# Substitutions in a minibinder against a carboxymuconolactone decarboxylase domain

The binder covered a largely helical surface, edged with loops, on a 4-carboxymuconolactone decarboxylase domain protein from Rhodothermales. That surface mixed alanine-rich stretches and larger hydrophobic side chains with charged and polar groups. Every structure and binding effect described here was computed rather than measured.

Target sequence: MATTTAEETAAEQVHEKAEQALGFVPNLITEITDENPAVADAYLTSQALVEEGGVLSAAEQQAVILAVSSYNDCHYCTKAHAVAGQQAGLDAETVETINEGGLPSDDRLKSLVRATRRIFGKRGWLSDVDEAEFADLGLERPELYEIVALAGIKTISNYVNHIADTEVDEPFQT

Starting 80-residue minibinder: SDADLSSSEEIEIMQEMFNLSAEIVAKRHGIASGEDALSSDKGRKRVNNLFLFLFFSFMSSKKNSLRGAKAKMEELLAAS

Predicted complex (target, then binder):
Amino acid sequence: MATTTAEETAAEQVHEKAEQALGFVPNLITEITDENPAVADAYLTSQALVEEGGVLSAAEQQAVILAVSSYNDCHYCTKAHAVAGQQAGLDAETVETINEGGLPSDDRLKSLVRATRRIFGKRGWLSDVDEAEFADLGLERPELYEIVALAGIKTISNYVNHIADTEVDEPFQT
Amino acid sequence: SDADLSSSEEIEIMQEMFNLSAEIVAKRHGIASGEDALSSDKGRKRVNNLFLFLFFSFMSSKKNSLRGAKAKMEELLAAS
């Protein structure tokens, strides 16, 4: 009984945050909020904090996200992030290379993509040698922890989308 | 349906959807244009976030297509 009133207040706060951050409430946010407003709040809040307070630039954040998306083999995901990445300053060759599993030629972006894939491949179990390698490349724990955050936040939206709507790729559309 | 779209046509539609998202951000923040919204690192982050949210929100339905999602973004801009 009492949780219904508290949940309505939490849902209203999430919708207000979405409107302030995005200018409206997207269907994804409505879907999460209707089922579990705490999850929607956590997602919106963490995304806003990392975007504004993180140490990576917009282009650098998109390179990390592209590397995560290409790892997940999501047809539309990688293309949508490629568009966002190019608009954030990644050139088309860089986007294509990352999407194909390669390493971009720009040294900073190469280092970020390498670290992202190493973290995923080792599921976060970096050795002292791994950390020393990345530190020599200018990627210390602030950068490495942001990579983890970006990957985790992206997973929330991707997997909720999959659960909420049986994923409909072009081969499965009627 | 998007069954007749080439890979390059899919990218073109997504680019158009990105540009719509930039215009929406500009209107919502009192900025002169989507291009101006994209002129700062913070503006680019806002537009990227909106584009990806809209894209995946509209594409989550089994009945939506890229063309349909773009049309919905056009409606959203007109209402902004």

The binder met the target mainly through its first and third helices. Each trial modified the baseline, meaning the best design up to that point, and was compared with it.

## Trial 1: F53V

F53V brought a predicted decline in affinity from the baseline. Phe53, on the binder's third helix, had packed against target Leu22, Pro26, Leu28, Ile29 and Tyr43. The variant had no reliable binding pose. Valine, short and branched near the backbone, probably could not reach across this hydrophobic patch.

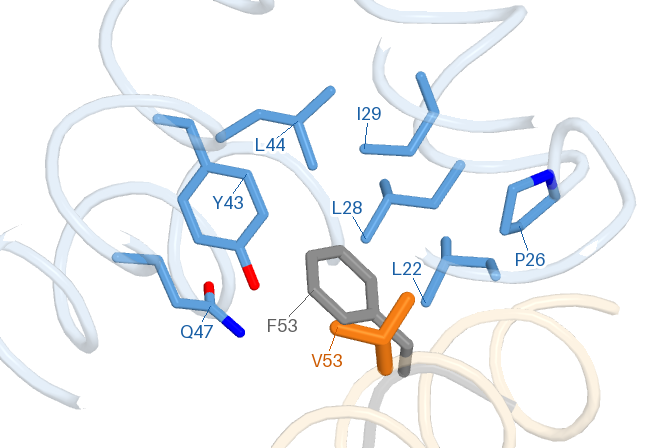
F53V near target Leu22, Pro26, Leu28, Ile29 and Tyr43, with the old side chain gray, the new one orange and target residues blue. The close-ups each come from a single predicted structure, whose polar contacts are dashed; a bond that most other predictions lack is treated as absent in the text.

## Trial 2: N48T

Predicted binding strength for N48T seemed higher than for the baseline, so it was carried forward. Both side chains, on the third helix, packed against target Gln62 and Ala84. Threonine's methyl group may have suited the alanine better than an amide did, but no new contact explained the gain.

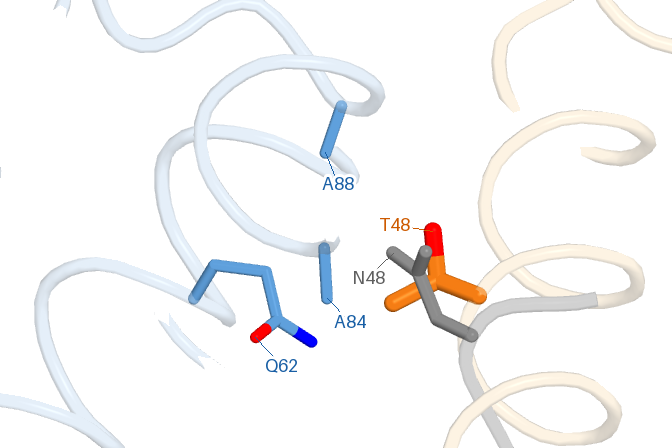
N48T near target Gln62, Ala84 and Ala88.

## Trial 3: M59S

Seemingly, M59S had lower modelled affinity than the baseline. Met59, on the third helix, had rested against target Tyr76, which serine only grazed. Binder Met14 also lost that tyrosine, and binder Ser7 lost its hydrogen bond to target Lys79. A small polar residue was probably a poor cover for the aromatic ring.

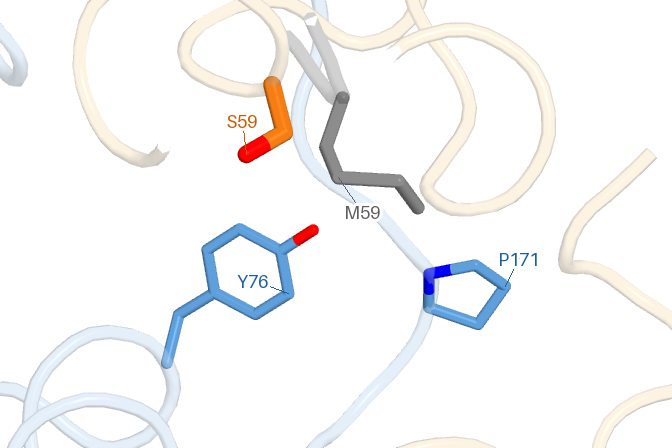
M59S near target Tyr76 and Pro171.

## Trial 4: S7D and R44K

S7D with R44K was a predicted improvement, and both were kept. On the first helix, Asp7 replaced serine's hydrogen bond to target Lys79 with packing and a salt bridge. On the third, Lys44 lay against target Ala88 as arginine had, while binder Lys42 gained a salt bridge to target Glu52. Better charge pairing was a plausible cause, though neither substitution was tested alone.

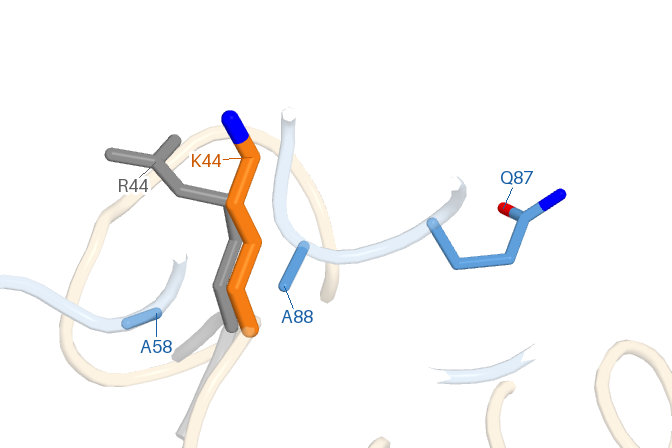
R44K near target Ala58, Gln87 and Ala88.

## Trial 5: S57V and L66W

S57V with L66W produced a large drop in predicted affinity. Binder Ser57, on the third helix, had touched target Pro26, and binder Leu66, on the fourth, had touched target Tyr76. The variant could not be placed with confidence. Either larger side chain might have crowded its site.

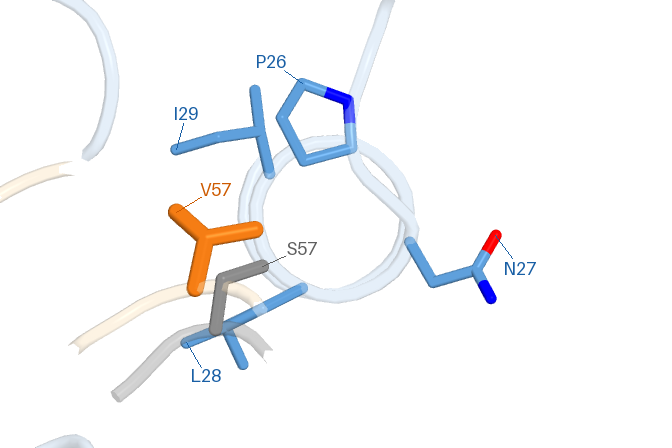
S57V near target Pro26, Asn27, Leu28 and Ile29.

## Trial 6: D41Y, K45S and R46N

Computed binding for D41Y, K45S and R46N together was far weaker than for the baseline. On the third helix, Asp41 had hydrogen-bonded to the backbone of target Ala58, and Lys45 to the backbone of target Glu51 and Leu56. Binder Arg46 had formed a salt bridge with target Glu52. No dependable pose emerged, perhaps because this polar network lost so much at once.

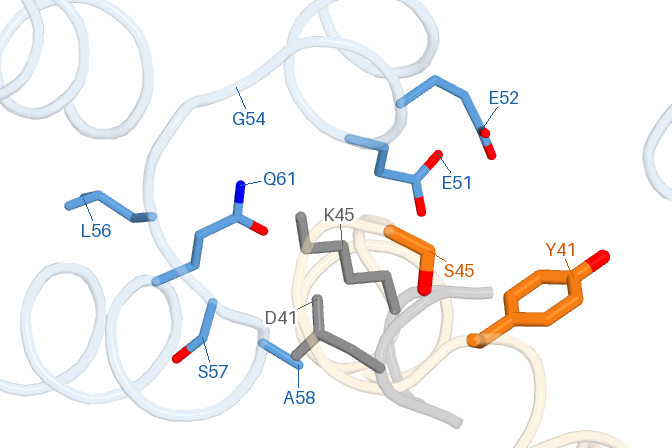
K45S and D41Y laid onto the earlier design's pose, near target Glu51, Glu52, Leu56, Ser57, Ala58 and Gln61.

## Trial 7: Q15R, L50F and L52F

The Q15R, L50F and L52F variant appeared to have lower predicted affinity than the baseline. Arg15, on the first helix, remained as marginal to target Val83 and Gln87 as glutamine had been. On the third helix, Phe50 packed more fully against target Leu22, and Phe52 kept leucine's contacts with target Ala80, His81 and Ala84.

Binder Asn49 gained a hydrogen bond to target Gln47, but binder Thr48 and Phe51 lost target Ala84, and Phe51 also lost target Val83. The added bulk may have lifted these neighbours away.

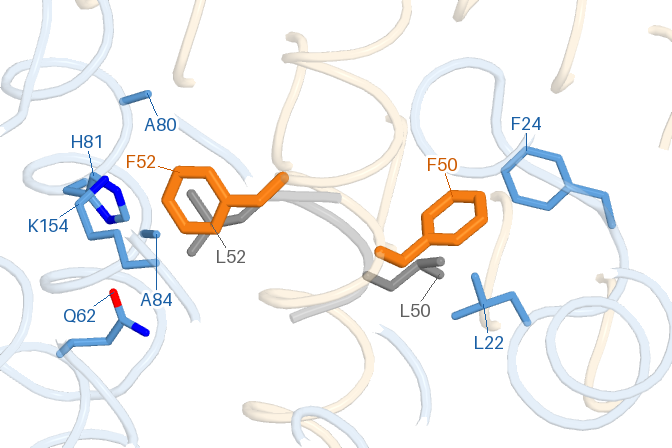
L52F and L50F near target Leu22, Phe24, Ala80, His81 and Ala84.

## Trial 8: D41I and N49Y

D41I with N49Y was predicted to be a major setback, leaving no trustworthy pose. Both sat on the third helix, where Asp41 had hydrogen-bonded to the backbone of target Ala58 and Asn49 to target Glu51. Isoleucine has no side-chain hydrogen-bonding group, and tyrosine may have been too large, so either could have been responsible.

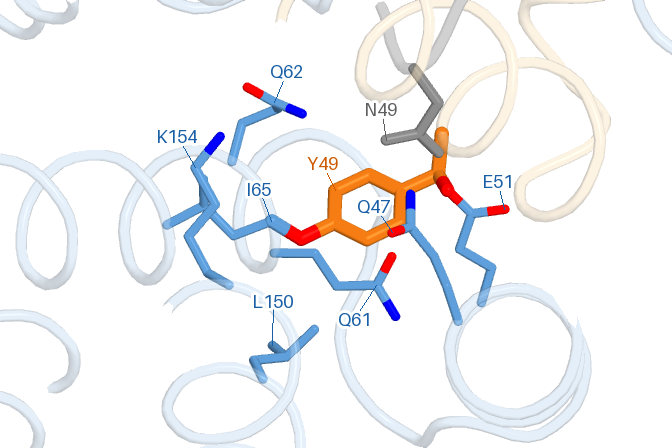
N49Y near target Gln47, Glu51, Gln61 and Gln62.

## Trial 9: T48W and M59I

T48W with M59I caused a steep decline in predicted affinity. On the third helix, Thr48 had fitted against target Ala84 and Ala88, and Met59 against target Tyr76. The variant's placement was uncertain. Tryptophan plausibly overfilled a site that had accommodated asparagine and threonine, although isoleucine may also have covered the tyrosine poorly.

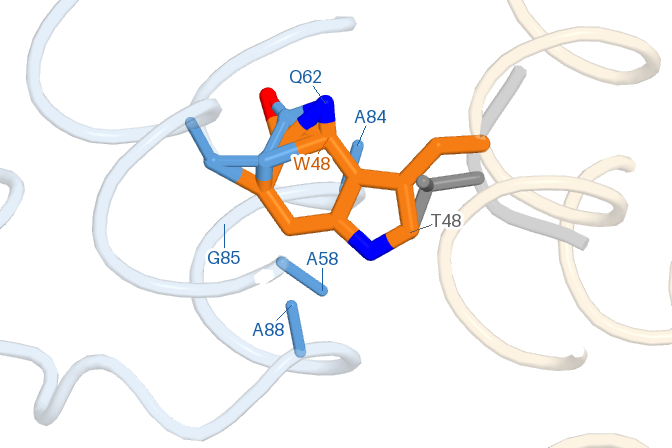
T48W near target Gln62, Ala84, Gly85 and Ala88.

## Trial 10: E10Q and Q15I

Modelled binding for E10Q with Q15I seemed much weaker than for the baseline. On the first helix, Gln10 offered target Lys79 only a hydrogen bond where glutamate had made a salt bridge, and it no longer packed against target Tyr76. Ile15 made firmer contact with target Val83, but binder Lys42 lost its bridge to target Glu52. The missing charge pairs may have outweighed the new packing.

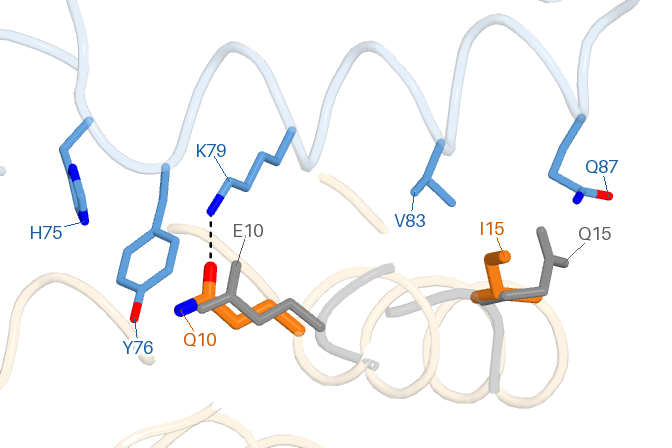
E10Q and Q15I near target His75, Tyr76, Lys79, Val83 and Gln87.

## Trial 11: D41E

The computed affinity of D41E was apparently lower than the baseline's. Glu41, on the third helix, kept the hydrogen bond to the backbone of target Ala58 but lost aspartate's packing against target Ser57 and Ala58. Gains elsewhere, including a hydrogen bond from binder Asp2 to target Tyr76, did not compensate. With charge unchanged, the extra length was the likely problem.

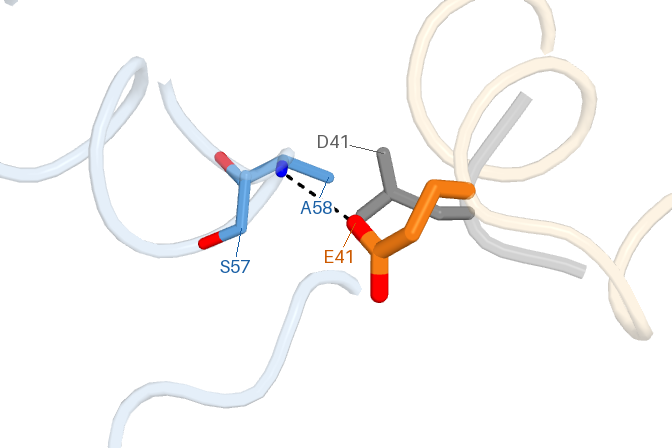
D41E near target Ser57 and Ala58.

## Trial 12: I11F and A32S

I11F with A32S was a predicted setback. On the first helix, Phe11 packed against target Val83, which isoleucine had only brushed. Binder position 32, in a loop, made no lasting target contact before or after. Binder Asp2 gained contact with target Tyr76, while binder Asn49 and Ser57 lost packing against target Glu51 and Pro26, respectively. These mixed changes gave no clear explanation.

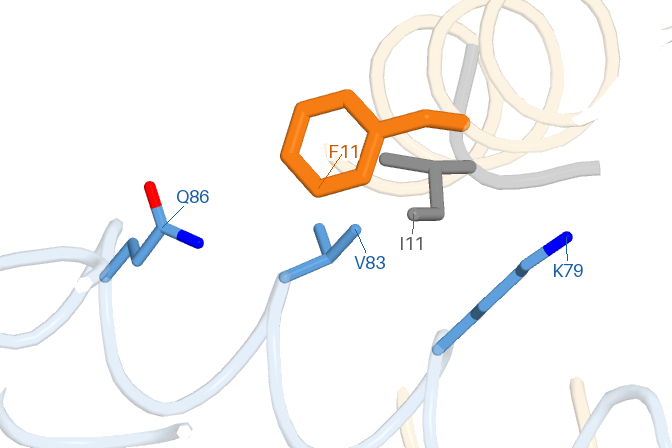
I11F near target Lys79, Val83 and Gln86.

## Trial 13: F18Y and F53L

F18Y with F53L raised predicted affinity above the baseline, and both were carried forward. Tyr18, on the first helix, kept the contact with target Gln87, a polar neighbour that might suit its hydroxyl. Leu53, on the third, retained target Pro26 and gained Leu28 while giving up Leu22, Ile29 and Tyr43. Binder Arg28 regained a hydrogen bond to the backbone of target Gly23.

Leucine, longer than valine, apparently reached enough of the patch, but the gain could not be assigned to either substitution.

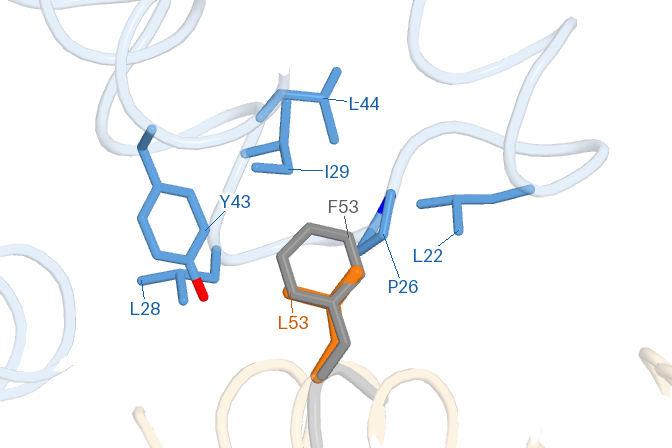
F53L near target Leu22, Pro26, Leu28, Ile29 and Tyr43.

## Trial 14: D41Y and L53F

Predicted binding for D41Y with L53F fell far below the baseline, and no convincing pose was found. On the third helix, Asp41 had engaged target Ser57 and the Ala58 backbone, while Leu53 had touched target Pro26 and Leu28. Phe53 had been compatible with earlier designs, making Tyr41 the stronger suspect, though it was not isolated.

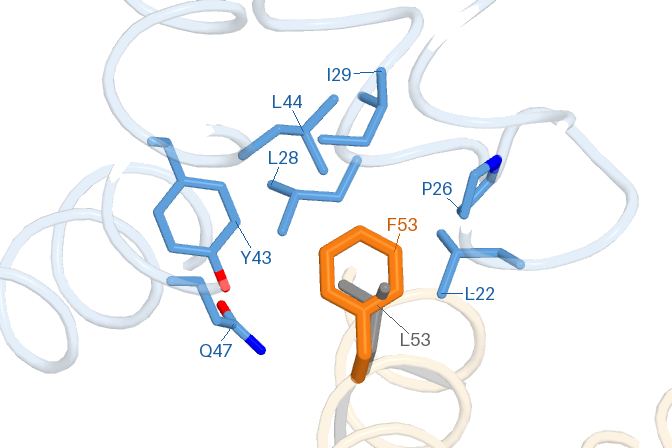
L53F near target Leu22, Pro26, Leu28, Ile29 and Tyr43.

## Trial 15: F58L

Seemingly, F58L left predicted affinity about the same, and the baseline stayed. Phe58, on the third helix, had skimmed target Asn27, whereas leucine packed against target Phe24. Binder Leu50 lost that same ring, and binder Arg28 moved its hydrogen bond from the backbone of target Gly23 to that of Ala21. These exchanges may have cancelled out.

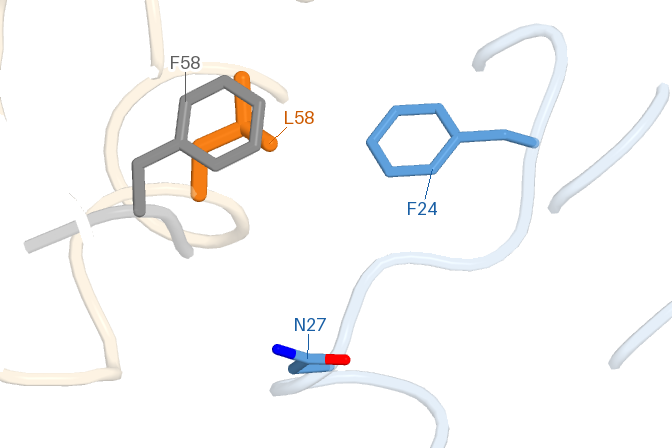
F58L near target Phe24 and Asn27.

## Trial 16: S8A, F58L and S65T

S8A, F58L and S65T together were a predicted improvement, and all were kept. Binder Leu58 now packed against target Phe24 and Asp169. Binder positions 8, on the first helix, and 65, in a loop, had no stable target contacts before or after. Since F58L alone had been neutral, the gain seemed to need at least one of the other substitutions. Alanine may have stabilized the helix, but the contacts did not establish a cause.

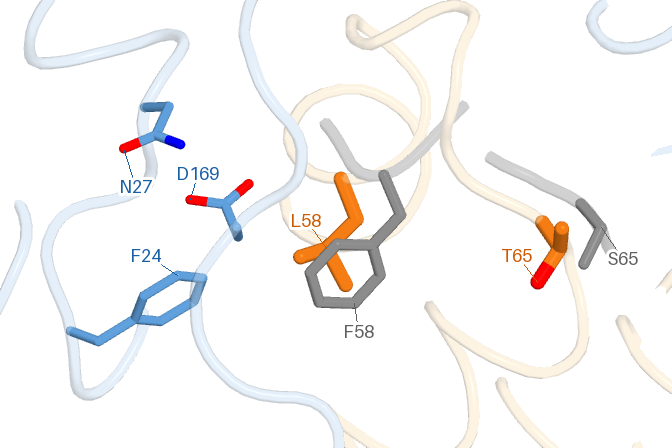
F58L and S65T, with target Phe24, Asn27 and Asp169.

## The final design

The best design overall carried S7D, S8A, F18Y, R44K, N48T, F53L, F58L and S65T. Its predicted binding was far better than the starting design's, with a confidently modelled interface.

Final sequence: SDADLSDAEEIEIMQEMYNLSAEIVAKRHGIASGEDALSSDKGKKRVTNLFLLLFFSLMSSKKNTLRGAKAKMEELLAAS

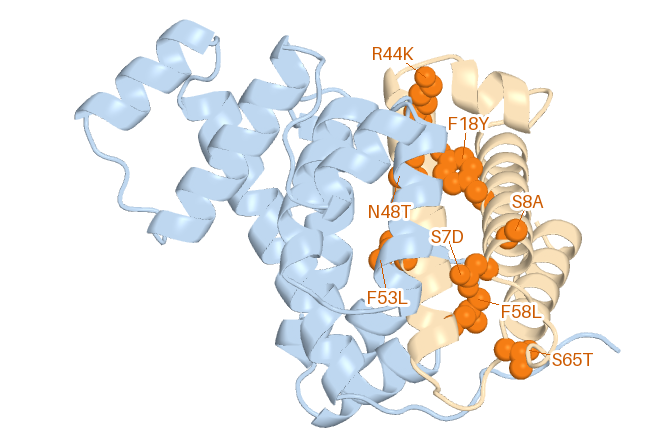
The whole final complex, with the target pale blue, the binder pale orange and side chains that differ from the start as orange spheres.

## What the predictions favored for this target

The predictions favored a hydrophobic third helix with side chains sized to their sites. Binder Phe51, Leu52, Phe55 and Phe56 covered the target helix running from Tyr76 to Ala84, with compact Thr48 alongside. Binder Met14, Met59 and Leu66 surrounded target Tyr76. Binder Leu50, Leu53, Leu54 and Leu58 served the patch around target Leu22, Phe24 and Tyr43. Several of these positions were never varied, so their support came from modelled contacts alone.

Around that core, the predictions favored acidic binder residues at 7 and 10 facing target Lys79, plus binder Asp41 and Lys45 bonding to the target backbone at Ala58 and Leu56. Every variant that replaced Asp41 fared worse, even the one with glutamate.

The clearest things to avoid were shrinking binder position 53 to valine or 59 to serine, and lengthening the acid at 41. Combinations that removed polar anchors or added bulky aromatics at binder positions 48, 49, 50, 52 or 66 were also disfavored, although their individual effects remained unresolved.